Q: What surface does this minibinder cover on its target, the V-type domain of chimpanzee Siglec-12?

The target is: ASQDLLSRYRLEVPESVTVQEGLCVSVPCSVLYPHCNWTASSPVYGSWFKEGADIPCDIPVATNTPSGKVQEDTQGRFLLLGDPQTNNCSLSIRDARKGDSGKYYFQVERGSRKWNYIYDKLSVHVT

The starting binder is: SKKGVEATIEVEKLEEGFFLIEISLKDKNGNEKEYVQPLKPKDVEKYLKQEGLSEYVDVDEVLEKIKEAEKQ

In silico complex, binder last:
């Protein structure tokens, strides 16, 4: 059972992306997560988080959760392009800023259950 | 339990030095939240801080459960 869970927890995302300050980039991403223990009525949400010592741990840079609450400095610029329910975690970064540089990870959430893909991080380099 | 929230920690050994960490929180009203995460031991403290779990679960409690799981 546990080894099945590891084989079903996968994020496919480029290791890094480079974008010039002021420009836009779309980052392709697909995500696998277990389906068999979830109710059909429970929606799947996805969120991208920036990793850092000074960053509040519970506020994403992009999300499709109902609250839509995201970090203030990325609001409107980082967007989920697809629906995590259909295994799409692709991320759009618009009007890139030097402060956007860093490492990011994806989280999937359904019901009361959360998974973080912290071993498949995206490094963003703004030049 | 801390702050009126009961925490349950379950750990299962996985391959390549990973452990499946399951932390369930139950408040006084019976509401539950479940955090399921494959982790290497060196990443436990960071994960607990990132999820806001440090208020309910000590790093040492998780590491002790990891040690117990390694004996399986």
């Amino acid at each position: 059972a546990s080894q099945d869970l590891l084989s079903r927890y996968r994020l496919e995302v480029p290791e890094s992306v480079t974008v010039q300050e002021g420009l836009c980039v779309s980052v392709p991403c697909s995500v696998l997560y277990p389906h068999c223990n979830w109710t059909a009525s429970s929606p799947v949400y996805g969120s991208w988080f920036k990793e850092g010592a000074d960053i509040p741990c519970d506020i994403p840079v992009a999300t499709n959760t109902p609250s839509g609450k995201v970090q203030e400095d990325t609001q409107g610029r980082f967007l989920l392009l697809g629906d995590p329910q259909t295994n799409n975690c692709s991320l759009s970064i618009r009007d890139a800023r030097k402060g956007d540089s860093g490492k990011y990870y994806f989280q999937v959430e359904r019901g009361s259950r959360k998974w973080n893909y912290i071993y498949d991080k995206l490094s963003v380099h703004v030049t | 339990s801390k702050k009126g929230v009961e925490a349950t920690i379950e750990v299962e050994k996985l391959e390549e030095g990973f452990f499946l960490i399951e932390i369930s929180l139950k408040d006084k009203n019976g509401n539950e939240k479940e955090y399921v995460q494959p982790l290497k031991p060196k990443d436990v403290e960071k994960y607990l801080k990132q999820e806001g779990l440090s208020e309910y679960v000590d790093v040492d409690e998780v590491l002790e459960k990891i040690k117990e799981a390694e004996k399986q």

A: It covers an exposed strand edge, nearby loops and the N-terminal helix. The binder's third strand pairs with that edge, its Glu34 and Val36 making backbone hydrogen bonds to target Lys114. All structures and outcomes here are computed, not measured.

Q: With that as the template, what does K49Y do in the binder's helix?

A: The score is essentially unchanged, so the template stays. Lysine grazes target Cys57, while tyrosine rests against target Pro56 to no net benefit.

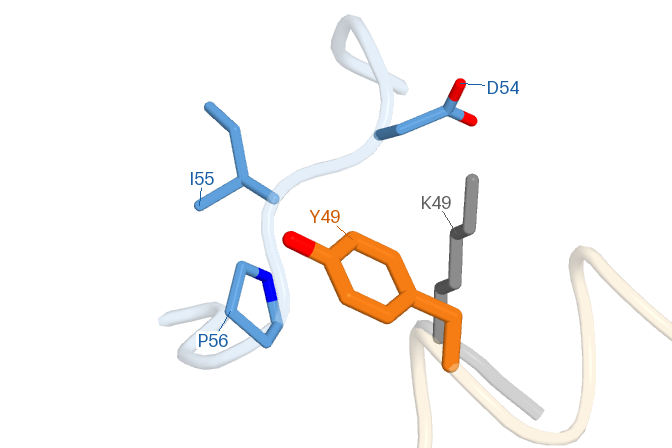
K49Y is shown with the old side chain gray, the new one orange, and target Asp54, Ile55 and Pro56 blue. Each close-up shows one of several predicted models, with close polar atoms joined by dashes; a bond that most other predictions lack is treated as absent in the text.

Q: And E15L+E51F?

A: Predicted binding is stronger, and this becomes the template. The binder's helical Glu51 hydrogen-bonds to target Gln107 and Asn116; phenylalanine instead lies against target Tyr105, Asn116 and Ile118. That largely nonpolar patch plausibly suits a ring. Binder Leu15 makes no lasting contact, though neither mutation is tested alone.

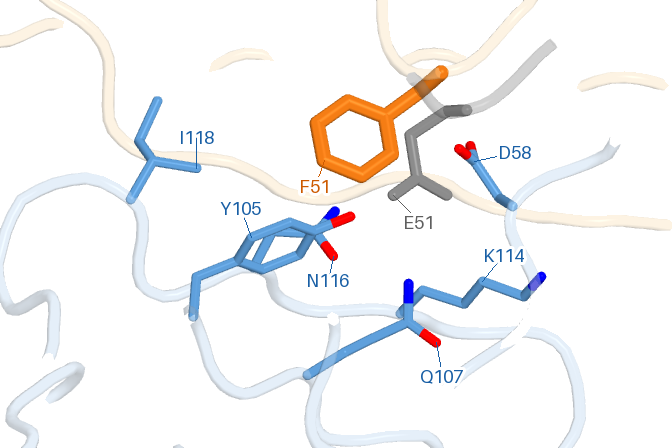
E51F is shown with target Tyr105, Gln107, Asn116 and Ile118.

Q: What about L15I, in the first strand?

A: The predicted effect is neutral, and leucine stays. Neither isomer holds a contact with the target.

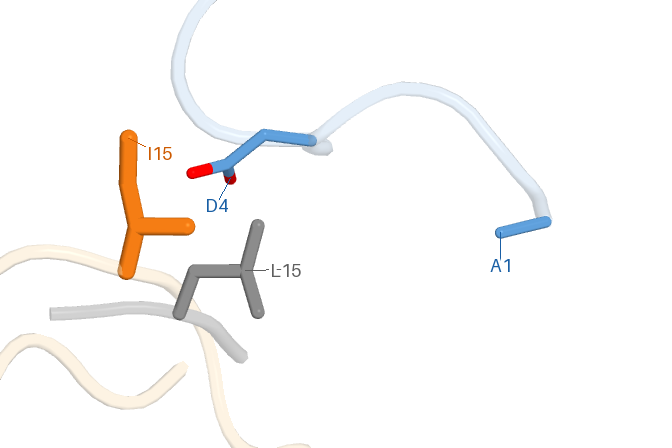
L15I appears with target Ala1 and Asp4.

Q: How does E12F+F18A fare?

A: It is inferior by the score and has no reliable placement. Binder Glu12 has no stable contact in the template, but second-strand Phe18 touches target Leu5 and Tyr119, so losing that ring may be the cost.

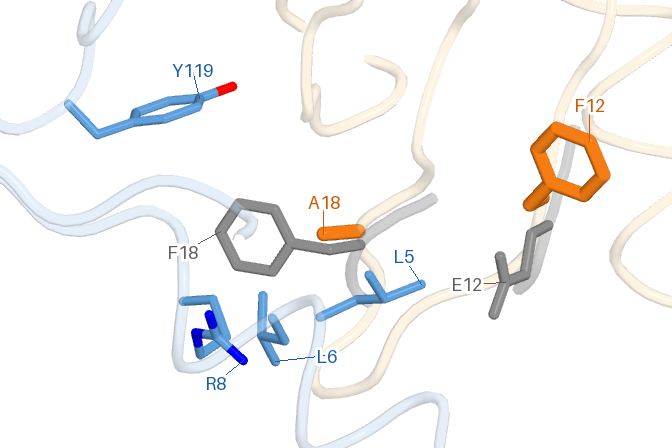
E12F+F18A is shown with target Leu5, Leu6 and Tyr119.

Q: And L20Y, also in the second strand?

A: Predicted binding weakens. Binder Leu20 only brushes target Arg8, and the tyrosine design's position is uncertain, so contacts offer no explanation.

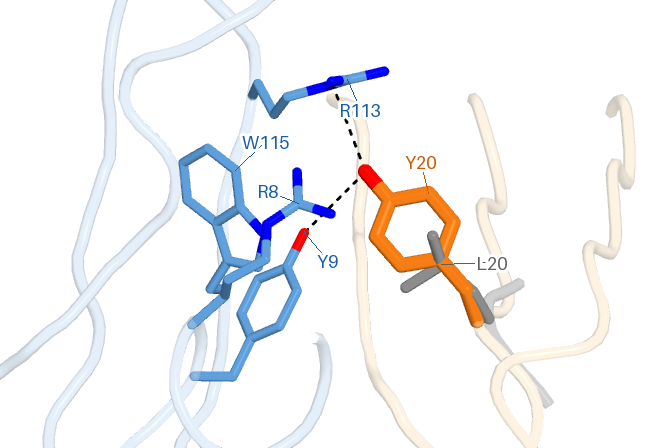
L20Y appears with target Arg8, Tyr9 and Trp115.

Q: What comes of L15M+F51Y?

A: The predicted effect is strongly negative, with no dependable bound arrangement. Binder position 51 gains a hydroxyl where the template meets target Tyr105 and Ile118, but either mutation could contribute.

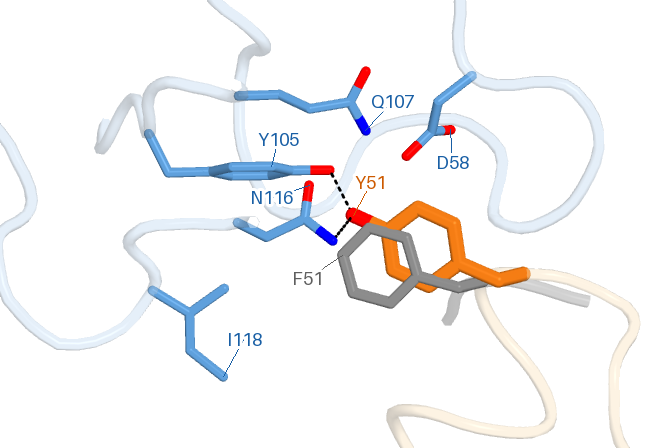
F51Y is shown with target Tyr105, Asn116 and Ile118.

Q: What does F18L do?

A: It is inferior by the score and cannot be placed confidently. Leucine keeps the hydrophobic character, so the ring's size or flatness may matter against target Leu5 and Tyr119.

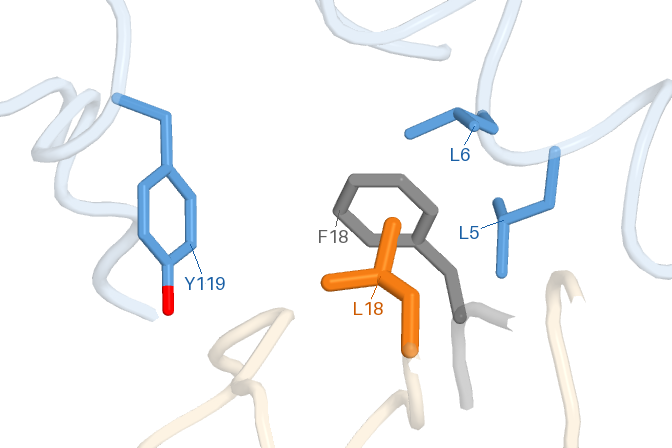
F18L appears with target Leu5, Leu6 and Tyr119.

Q: And E32K, in the third strand?

A: The score holds level, and the template stays. Both side chains merely skim target Ser112, suggesting charge matters little there.

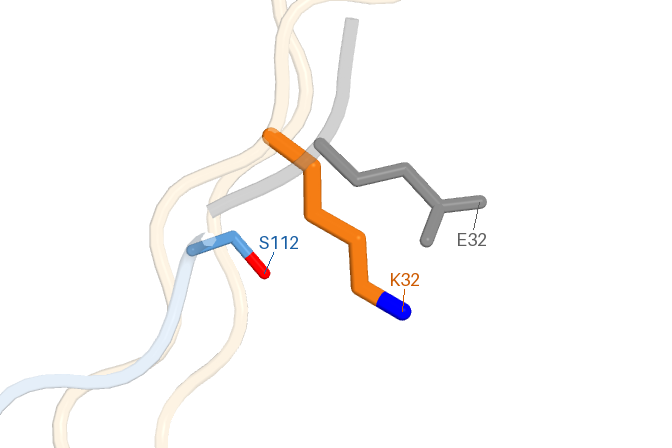
E32K is shown with target Ser112.

Q: What about F51Y alone?

A: Predicted binding is weaker, and the placement is uncertain. Only a hydroxyl is added, so the target patch of Tyr105, Asn116 and Ile118 may lack room or a hydrogen-bond partner for it.

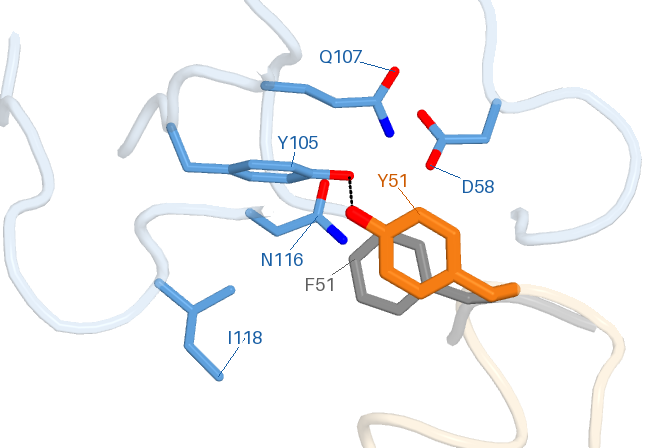
F51Y appears with target Asp58, Tyr105, Asn116 and Ile118.

Q: How does L39I+L48F compare?

A: It is far superior by the score and becomes the template. Third-strand Leu39 grazes target Ile118 and Tyr119, whereas isoleucine, a good strand former, settles against Ile118. The binder shifts: its Gln37 gains a hydrogen bond to target Asn116, and its Pro38 meets target Leu6 and Trp115. Helical position 48 has no stable target contact before or after, but might act through internal packing. The credit cannot be divided.

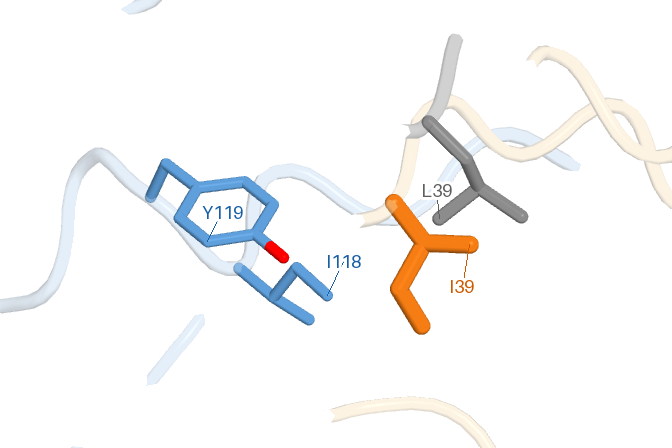
L39I is shown with target Ile118 and Tyr119.

Q: What about Y47L+Q50S, in the helix?

A: Predicted binding is much weaker, with no trustworthy placement. In the template, Tyr47 hydrogen-bonds to target Glu51 and Lys121 and leans on Ile118, while binder Gln50 bonds to the backbone of target Lys50 and Gly52. Leucine's side chain cannot hydrogen-bond, and serine is probably too short.

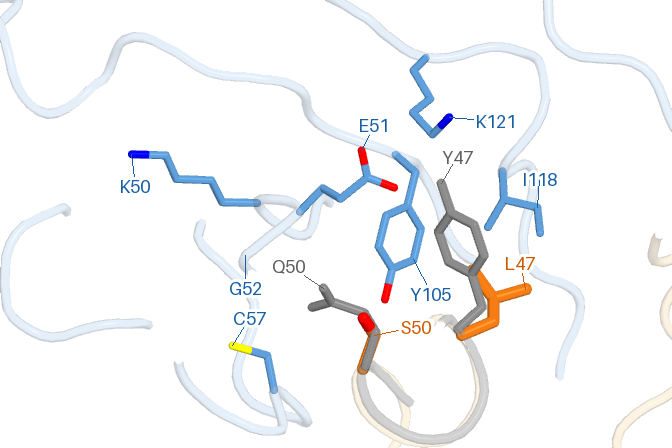
Y47L+Q50S is overlaid on the template's pose, with target Lys50, Glu51, Gly52 and Lys121.

Q: And Y35F+P38D, in the third strand?

A: The predicted effect is negligible, and neither is kept. Phenylalanine lies against target Lys114 as tyrosine does, and aspartate retains proline's contacts with target Leu6 and Trp115.

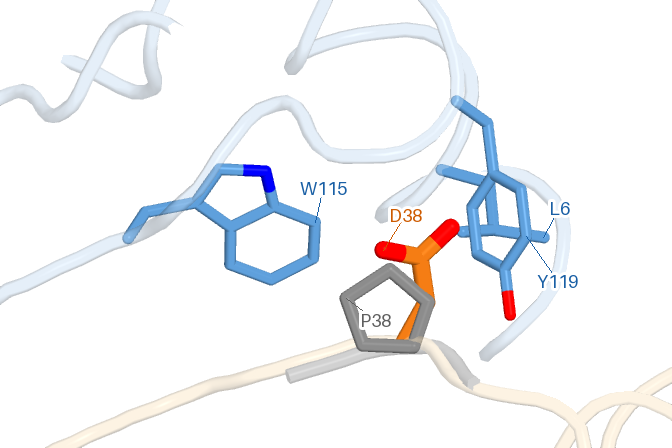
P38D appears with target Leu6, Trp115 and Tyr119.

Q: What does Y35W do?

A: The predicted effect is positive, making this the template. The partner remains target Lys114. The broader indole may cover more of that lysine's side chain than tyrosine or phenylalanine can.

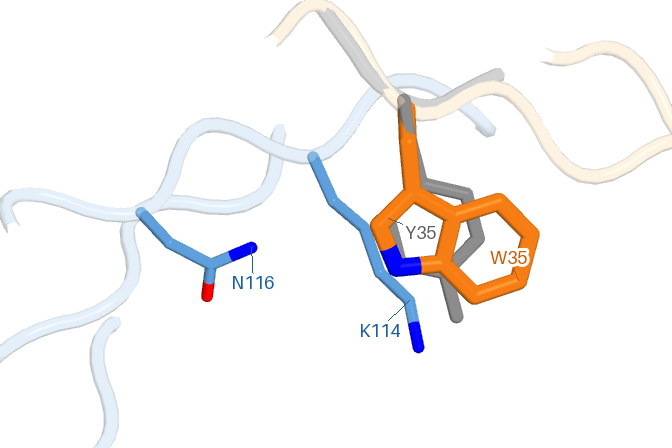
Y35W is shown with target Lys114 and Asn116.

Q: And L20S+W35Y?

A: This design is inferior by the score. Binder Leu20 now rests on target Trp115, while serine only brushes target Leu5. Tyrosine keeps the contact with target Lys114 but undoes the previous gain, which alone could explain the drop.

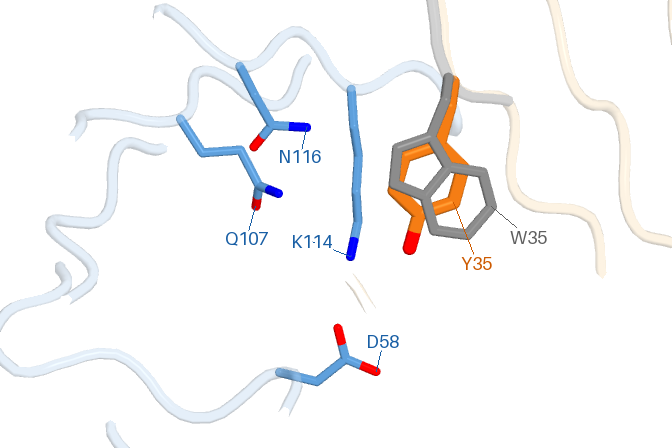
W35Y appears with target Lys114 and Asn116.

Q: How about L20E+G52I?

A: The predicted effect is sharply negative. Binder position 20 trades target Trp115 for Leu5, putting a charge beside a nonpolar group. In a binder loop, Gly52 skims target Asp58, while isoleucine meets target Pro56. The charge or the lost glycine flexibility could be responsible.

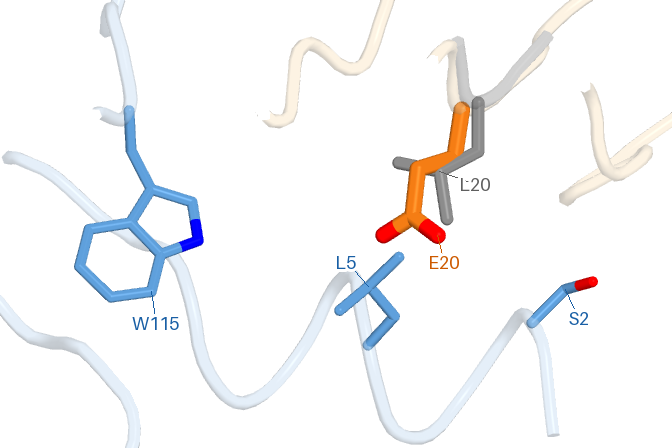
L20E is shown with target Ser2, Leu5 and Trp115.

Q: What happens with E34W+Y47F?

A: Predicted binding is far weaker, and the binder shifts. Tryptophan touches target Ser112 and Arg113, but lacks glutamate's salt bridge to Arg113 and its backbone bonds to Ser112 and Lys114. Phenylalanine loses tyrosine's hydrogen bonds to target Glu51 and Lys121. Both losses plausibly matter.

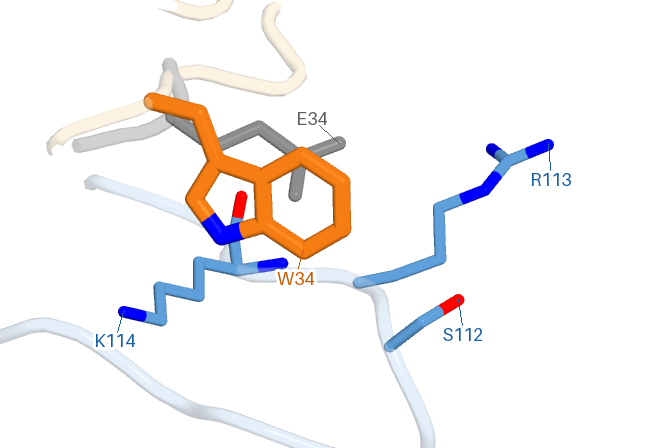
E34W appears with target Ser112, Arg113 and Lys114, with the old binder overlaid on the new pose.

Q: And K46A+Y47F?

A: It is far inferior by the score. Alanine removes binder Lys46's salt bridge to target Glu51, and phenylalanine again loses the hydroxyl's bonds, only grazing target Asn116. This polar cluster looks important, though neither mutation is isolated.

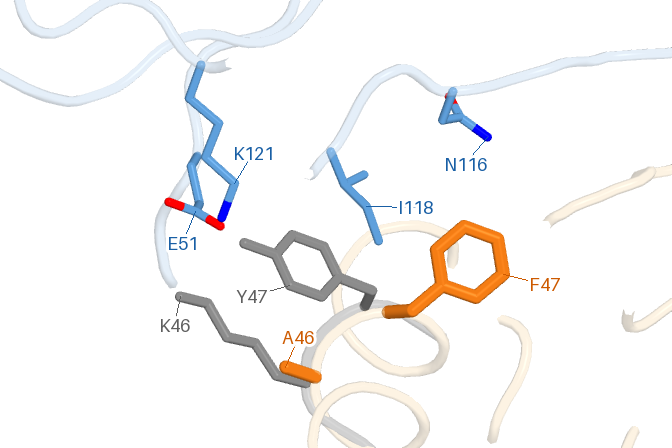
K46A+Y47F is shown with target Glu51, Asn116, Ile118 and Lys121.

Q: What about I39W+Q50I?

A: Predicted binding weakens greatly. Tryptophan still touches target Ile118, but its bulk may disturb the strand, as binder Val36 loses contact with target Trp115. Isoleucine at binder position 50 cannot make glutamine's bonds to the backbone of target Lys50 and Gly52. Either could be the cause.

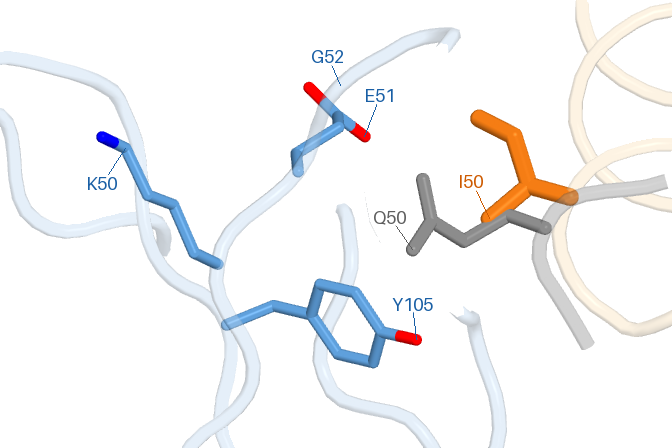
Q50I appears with target Lys50, Gly52 and Tyr105.

Q: Which design is best overall?

A: The one carrying E15L+Y35W+L39I+L48F+E51F, which is far superior to the start by the score and has a confidently predicted interface.

Its sequence is: SKKGVEATIEVEKLLEGFFLIEISLKDKNGNEKEWVQPIKPKDVEKYFKQFGLSEYVDVDEVLEKIKEAEKQ

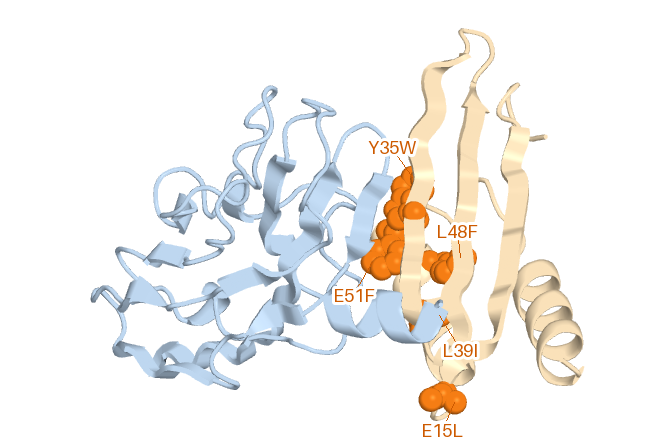
The final complex shows the target in pale blue and the binder in pale orange, with mutated side chains as orange spheres.

Q: What does this target want from a binder?

A: The predictions favor a strand paired with the target's edge through binder Glu34 and Val36, with the glutamate's charge meeting target Arg113. Along that strand, they favor a broad ring at 35 against target Lys114, and retain Gln37 bonding to target Asn116. Binder Ile39, against target Ile118, is favored jointly with Phe48.

They also favor phenylalanine at binder position 18, by target Tyr119, and at 51, by target Tyr105 and Ile118. Leucine remains the best option tried at binder position 20. Paired mutations suggest keeping the binder's polar Lys46, Tyr47 and Gln50 facing target Lys50 to Gly52 and Lys121.

Binder positions 15, 32, 38 and 49 appear more tolerant. The predictions argue against tyrosine at 20 or 51, a smaller side chain at 18 and, less certainly, a negative charge at 20 or removal of the polar groups at 34, 46, 47 and 50.